Side-chain substitutions in a minibinder against indoleamine 2,3-dioxygenase-I

The target is indoleamine 2,3-dioxygenase-I from Blepharisma stoltei.

Target sequence: MNFSRLFSTLPSSLLSFQSLPIQSFVQSIPPLSIPTSEALLPHYNLVKSIQDNPSDLASQIRKLPRFDPSLIIDDNDQIELATLLHAYLASAYYWHSSTPSQRIPSNISVPFCRLSNHLDRAPMISIVSTNFQNWKLKDESKEFHPDNIDSLFTFSGTDDETFFYHCGTYIEYLGNAIIETIPTFYNGIQTKNEEDVKNSLKIFVDTLKDMKKALSLVFQRVDPNVFYFGFRRYLGSFDGVIYEGVSETPLKLMGSTAAQSPLVRLIDAIFTLNSNDTFLSGIFPYMKKEHRDFIAFVEKSRPKDIRKTVVDLDAVDEWNSVIEEFANFRKTHCKLAYQYIIKPSQGGSTKGTGGSSIESFLNSLIENTRKLMITTYY

Starting binder sequence: MFDDDDDNSLSGRIKKSSEIFAKYKEELSELLSDDEIEFVFYFLTFSQIPQLIEFLRRRRRRR

Modelled complex:
Amino acid sequence: MNFSRLFSTLPSSLLSFQSLPIQSFVQSIPPLSIPTSEALLPHYNLVKSIQDNPSDLASQIRKLPRFDPSLIIDDNDQIELATLLHAYLASAYYWHSSTPSQRIPSNISVPFCRLSNHLDRAPMISIVSTNFQNWKLKDESKEFHPDNIDSLFTFSGTDDETFFYHCGTYIEYLGNAIIETIPTFYNGIQTKNEEDVKNSLKIFVDTLKDMKKALSLVFQRVDPNVFYFGFRRYLGSFDGVIYEGVSETPLKLMGSTAAQSPLVRLIDAIFTLNSNDTFLSGIFPYMKKEHRDFIAFVEKSRPKDIRKTVVDLDAVDEWNSVIEEFANFRKTHCKLAYQYIIKPSQGGSTKGTGGSSIESFLNSLIENTRKLMITTYY
Amino acid sequence: MFDDDDDNSLSGRIKKSSEIFAKYKEELSELLSDDEIEFVFYFLTFSQIPQLIEFLRRRRRRR
């Protein structure tokens, strides 16, 4: 009997899909669409009316009763809907006139901060507000696809706004294939299973290609002028905002941005070698707690010798194909942001002659993505 | 509550994020238009923004 077999080390805890903190970024049951608390009906009705461009919206917002979150504190679905309603009211109030309203009235800010604190999330509109908590199926017998996803609430009432949001929601949904594959990929690396590693990398490539195709639908279906002039402003950052009744500290709060994508952050966590403390302090407060905790779990669980194992298993071509498709997705995303944000502005600011420098930097950033490739030639 | 002194609390993380955002916006305002700054914050993470700032400053000095 070989005694070395009695003391062989067992592998670290292997992952299973069922043991992951979450199995999807997009919930399987649609978000709550109508409040069950009568105390939220005035807020619900006013938010539904924003798209009709009411002439006295700021005054109507100031007249809303102060909602008491203790009425719903044991119902997370109601808390999410109440938080979404307050996010829309705060954004509509801040952006009501051509000059941003620097002070959010206490009947909104106090409950909004209490609701957000319960969710461990910044009191600010985000992709949680516009995407993850703002969808329903048009036809429940059909697939989850932007053509079949409707918004619960919009600022503009346009189909362009709805499609813009839910193209992004659909991309996050496509990410289920990546989440499902993480255990096979990580376990394959730890156990040096060539087939599992290569098949996992192929699934990542195919998913990134599908994500790029989905993102490209925005070019076909969203008019840049409707985006830029119709609803973009309401998604914007608050600059020096004061939340009355909460604090007199002026804050800069990040608006709804693509940087908040949990799927893109998850892909970064799988494939990058470095955690980013500035990243965690910057955008994570705007994300769902379960999303950012899952990303942190995936980063912490990442096998230490991934690159070496990929080389040893002769999977370099598969690895580099994932990195190439990730760079391709980033390139498509950059083109979209330029055409929808920069191009409609006509580049008219006298400070803004930096356009070609931004393009040069973004090209170098995409090239830095390619540094994740394995290029050993011995 | 934004008056919490605990850096690891939600309030402390939001205040720190607000300070970093304000710092980067001020630095970028010397280099970019408001729409270009919006593009930058829409697309880039906070870790990438200092790299952009340094890149833009190097190109300005070379000219």

The structures and binding effects described here may be plausible, but all are computed and none is measured.

1. The binder carrying p.Phe21Tyr/p.Arg59Glu comes out about level with the starting sequence in the prediction. The Tyr21 hydroxyl hydrogen-bonds to target Ser237, while the ring loses contact with target Leu253, so gain and loss may cancel. Glu59, like the arginine before it, only grazes target Ser357. The starting binder remains the parent sequence.

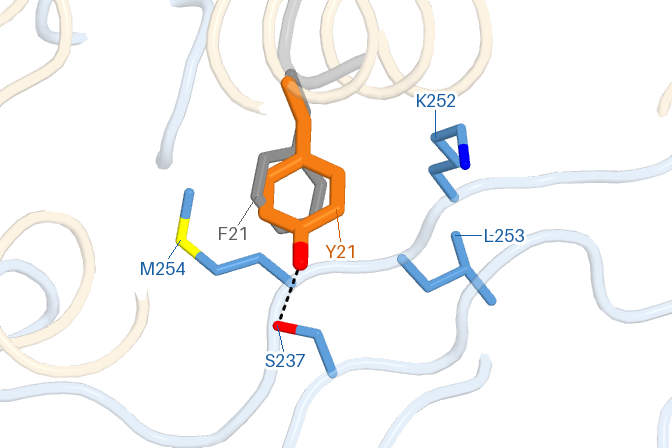
The p.Phe21Tyr site, with the old side chain in gray, the new one in orange, and target Ser237, Lys252, Leu253 and Met254 in blue. These views use one predicted model apiece and draw its polar contacts as dashes; some don't hold up in repeat predictions, and the text doesn't count them.

2. The pair p.Ile14Phe/p.Phe21Tyr is computed to be unfavorable and is dropped. Ile14 rests against target Ala122, whereas Phe14 also reaches target Pro123, Leu251 and Leu253. Meanwhile, binder Phe2 loses target Cys113, Pro123 and Val246. Tyr21 bonds to target Ser237 as in design 1, so the likelier cause is the new ring at position 14 competing with Phe2 for one hydrophobic patch.

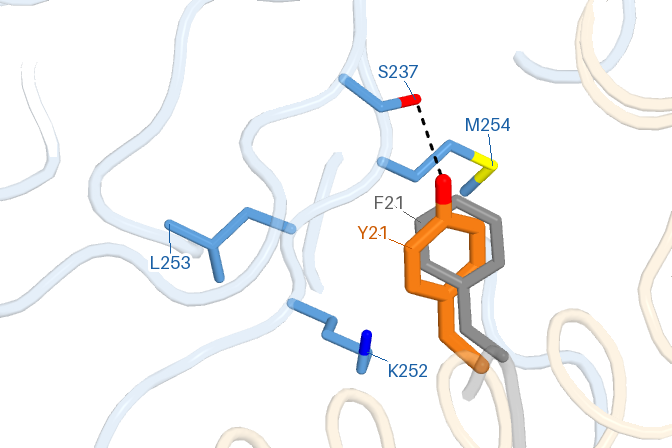
The p.Phe21Tyr substitution beside target Ser237, Lys252, Leu253 and Met254.

3. With p.Ala22Met/p.Lys25Leu, the design is expected to be a far weaker binder, and the parent sequence stands. In the parent, Ala22 lies against target Lys252 and Lys25 forms a salt bridge with target Asp239. The variant cannot be placed reliably, so its contacts are unknown. Losing the ion pair, crowding the space around the alanine, or both could be responsible.

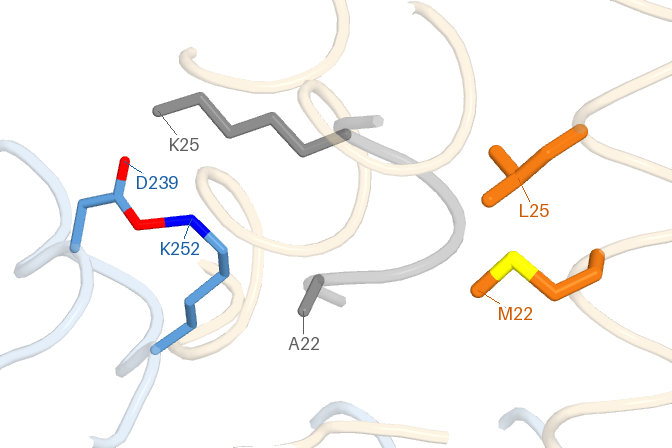
The p.Ala22Met/p.Lys25Leu variant laid onto the parent's pose, with target Asp239 and Lys252.

4. The design with p.Ser47Asp/p.Gln48Glu comes out ahead in the prediction and becomes the parent sequence. Glu48 keeps the glutamine's contact with target Leu365 and adds a salt bridge to target Arg330. Asp47 settles against target Phe279, where serine only brushed target Asn276 and Thr278. Supplying a complementary charge with little change in shape is an attractive explanation, although neither substitution is tested alone.

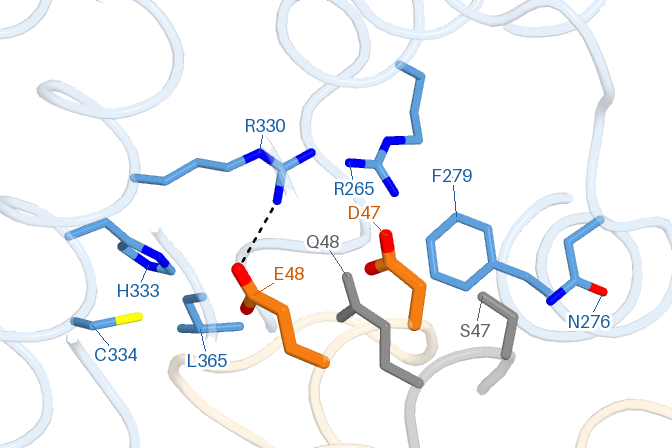
The p.Ser47Asp/p.Gln48Glu pair among target residues including Phe279, Arg330 and Leu365.

5. Introducing p.Asp3Ser/p.Arg59His is computed to be neutral, and neither substitution is kept. Ser3 gives up a marginal contact with target Ser247, and His59 loses the arginine's hydrogen bond to target Ser357. Binder Asp35 gains one to target Ser345, so the lost contacts are probably minor or compensated.

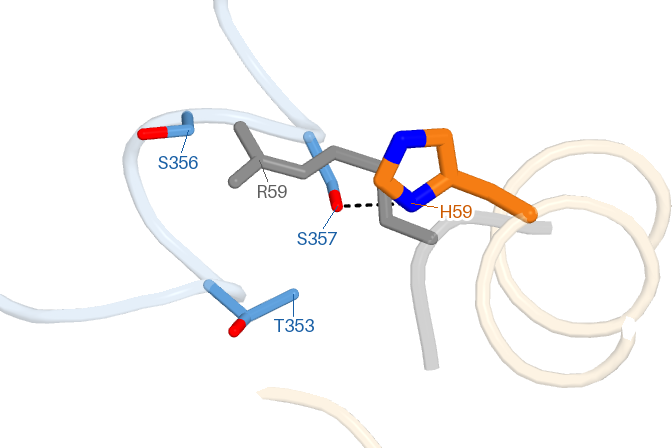
The p.Arg59His substitution near target Thr353, Ser356 and Ser357.

6. For p.Leu10Phe/p.Phe21Tyr/p.Phe43Val, the prediction is essentially unchanged, and the parent sequence is retained. Phe10 adds target Ser116 to the leucine's contacts, Tyr21 bonds to target Ser237, and Val43 keeps target His333 while adding Cys334. However, binder Tyr42 loses its backbone hydrogen bond to target Ala258. Added contacts evidently need not improve predicted binding.

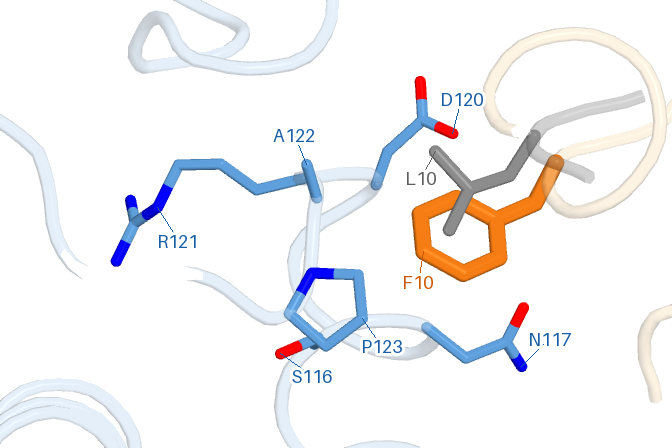
The p.Leu10Phe site with target Ser116, Asn117, Asp120 and Arg121.

7. A stronger binder is expected from p.Ile20Leu/p.Leu31Phe, and both substitutions enter the parent sequence. Leu20 sits more loosely against target Thr278 than isoleucine did. Phe31 just reaches target Thr353 and Gly354, where leucine had no lasting partner. These faint contacts do not explain the gain. It may be indirect, since binder Met1 now meets target Ser116 and binder Arg59 hydrogen-bonds to target Ser360.

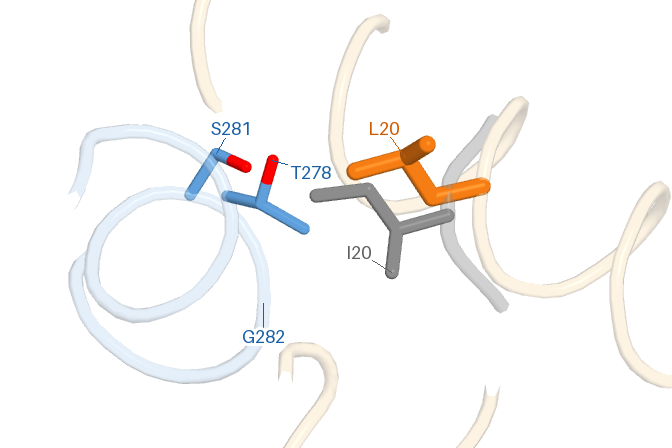
The p.Ile20Leu substitution beside target Thr278, Ser281 and Gly282.

8. The p.Lys16His/p.Tyr24Ser design comes out behind in the prediction and is set aside. Lys16 and Tyr24 skim target Ser281 and Thr278, respectively, and their replacements make no persistent contact. Elsewhere, binder Glu38 loses its packing against target Arg232, and binder Arg13 approaches the like-charged target Arg292. These wider shifts may matter more than the small local losses.

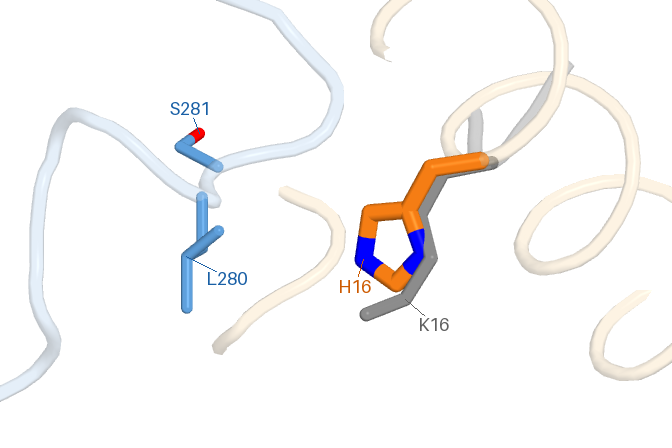
The p.Lys16His site with target Leu280 and Ser281.

9. The combination p.Phe2Val/p.Asp35Pro is computed to be unfavorable and is not adopted. Phe2 occupies a largely hydrophobic patch that includes target Cys113, Pro123, Tyr243, Val246 and Leu251, none of which valine holds. Pro35 still meets target Ser345 but lacks the aspartate's hydrogen bond to target Tyr228 and salt bridge to target Arg232. Losing either the ring or the carboxylate could account for the result.

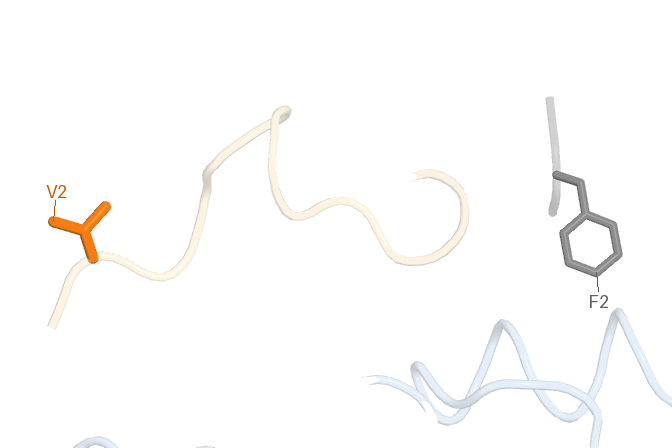
The p.Phe2Val site, with the old binder laid onto the new pose and no target residue near enough to draw.

10. With p.Ser33Thr/p.Leu44Ser, a weaker binder is expected, so the parent sequence stays. Neither residue at position 33 engages the target consistently. Leu44 nestles against target Phe361 and Leu365, whereas the small, polar Ser44 only grazes target Ala259 and Phe361. Binder Phe55 also loses target Phe361, and binder Leu32 loses target Ile358, suggesting looser hydrophobic packing along this target helix.

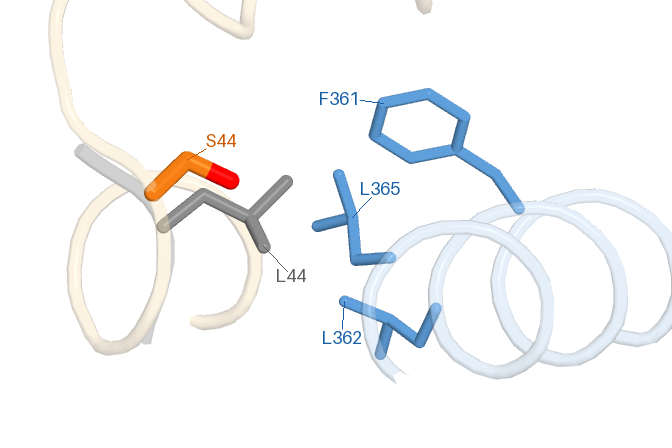
The p.Leu44Ser substitution facing target Phe361, Leu362 and Leu365.

11. The prediction puts p.Met1Asn/p.Glu36Gln/p.Phe39Met behind the parent sequence, which is kept. Asn1 gives up the methionine's contacts with target Cys113, Ser116, Asn117 and Pro123. Gln36 loses target Ile358 and the hydrogen bond to the backbone of target Gly355, for which a carboxylate is probably the better acceptor. Met39 retains most of the ring's partners but loses target Tyr338. The cost of each loss cannot be separated.

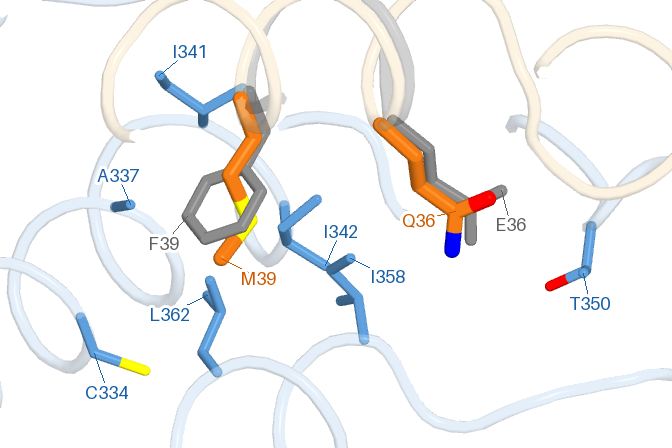
The p.Glu36Gln/p.Phe39Met pair with target residues including Ala337, Ile342, Ile358 and Leu362.

12. Together, p.Ser33Asn/p.Phe39Tyr/p.Phe41Met are computed to be unfavorable and are discarded. Tyr39 keeps the phenylalanine's contacts, adds target Ile341 and hydrogen-bonds to the backbone of target Cys334. Asn33 and Met41 make only glancing contacts. Farther away, binder Met1, Arg13 and Ile14 lose target Ser116, Phe284 and Pro285, respectively. Fitting a hydroxyl into the hydrophobic pocket may shift the binder, though the other substitutions could contribute.

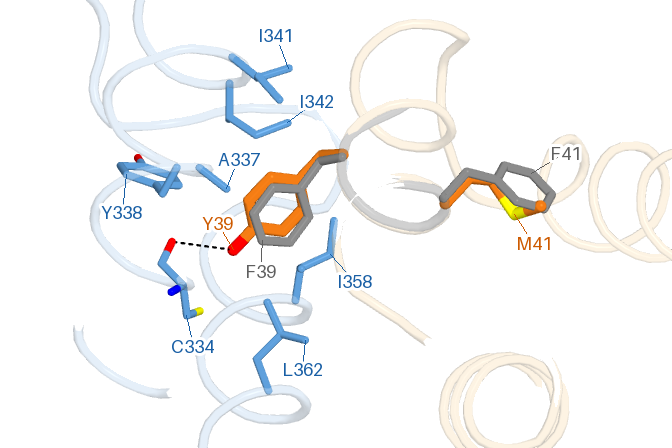
The p.Phe39Tyr/p.Phe41Met pair with target residues including Cys334, Tyr338, Ile341 and Leu362.

13. The p.Ser18Gln/p.Phe43Val/p.Arg59Glu design is expected to be a stronger binder and becomes the parent sequence. Gln18 preserves the serine's hydrogen bond to the backbone of target Lys252, and its longer side chain also reaches target Leu251. Val43 keeps target His333 but not Cys334, and Glu59 bonds to target Ser357 where arginine bonded to Ser360. The latter two substitutions appeared earlier in neutral designs, which points toward Gln18 without isolating it.

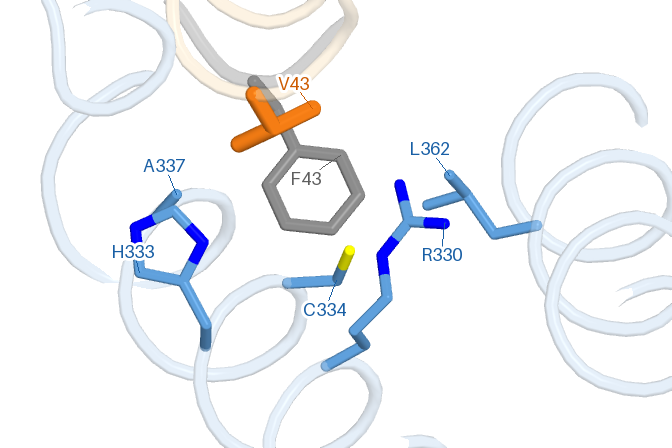
The p.Phe43Val site with target Arg330, His333, Cys334, Ala337 and Leu362.

14. Carrying p.Leu10Phe/p.Arg58Glu, the binder comes out behind in the prediction, and neither substitution is retained. Phe10 meets target Asp120 and Arg121 just as leucine does, and position 58 has no stable partner in either form. Binder Met1 loses target Ser116 and Pro123, while other contacts are gained elsewhere. Phe10 was tolerated in design 6, and the contacts offer no clear cause.

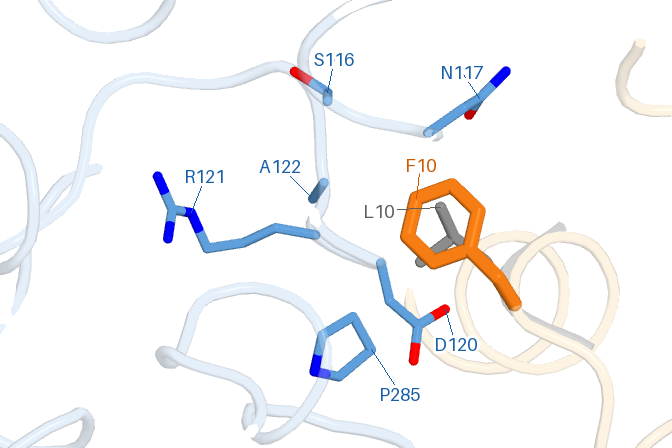
The p.Leu10Phe substitution near target Ser116, Asp120, Arg121 and Pro285.

15. The set p.Arg13Met/p.Val43Asn/p.Phe55Trp is computed to be unfavorable, leaving the parent sequence in place. Met13 keeps target Phe284 and adds Pro285, which binder Ser17 loses. Asn43 replaces nonpolar contact with target His333 by a hydrogen bond, which may not repay the cost of stripping water from an amide. Trp55 keeps target Ser360 but loses the aromatic contact with target Phe361, another possible penalty.

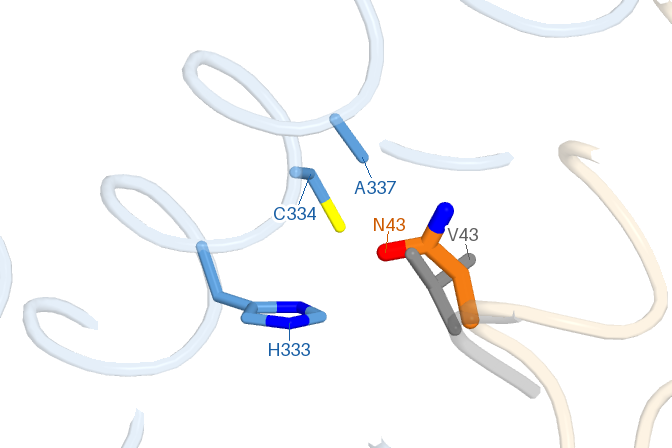
The p.Val43Asn site beside target His333, Cys334 and Ala337.

Design 13 is the best overall and comes out far ahead of the starting binder in the prediction, with a confidently modelled interface. It carries p.Ser18Gln/p.Ile20Leu/p.Leu31Phe/p.Phe43Val/p.Ser47Asp/p.Gln48Glu/p.Arg59Glu.

Final binder sequence: MFDDDDDNSLSGRIKKSQELFAKYKEELSEFLSDDEIEFVFYVLTFDEIPQLIEFLRRERRRR

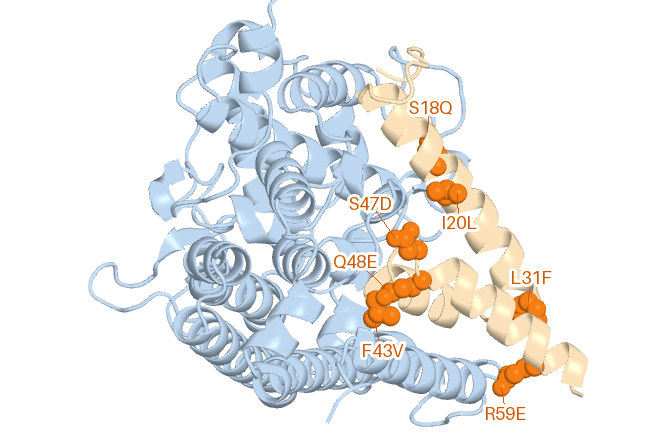
The whole final complex, with the target in pale blue, the binder in pale orange and the side chains that differ from the start as orange spheres.

For this target, the predictions favor hydrophobic anchors supported by matched charges, although every preference is inferred from substitutions made in groups. Binder Met1 and aromatic Phe2 cover the patch around target Cys113 and Pro123. Binder Phe39 fills the pocket lined by target Ala337, Tyr338, Ile342, Ile358 and Leu362, while Leu44 and Phe55 are favored near target Phe361. Binder Tyr42, never varied, adds backbone hydrogen bonds to target Ala258 and Ala259.

Among polar groups, the predictions favor acids at binder positions 35 and 38 for target Arg232, at 48 for target Arg330, and at 36 for the target backbone at Gly355. Binder Lys25 complements target Asp239, Asp47 bonds to target Thr278, and Gln18 combines a hydrogen bond with packing at target Lys252. Binder position 21 tolerates Phe or Tyr, 43 accepts Phe or Val, and 59 accepts either charge. The predictions disfavor shrinking the anchors, removing paired charges, adding bulk at position 14, and placing polar groups at 39, 43 or 44, even where a new hydrogen bond forms. The largest predicted loss comes from enlarging binder Ala22 while removing the charge of Lys25.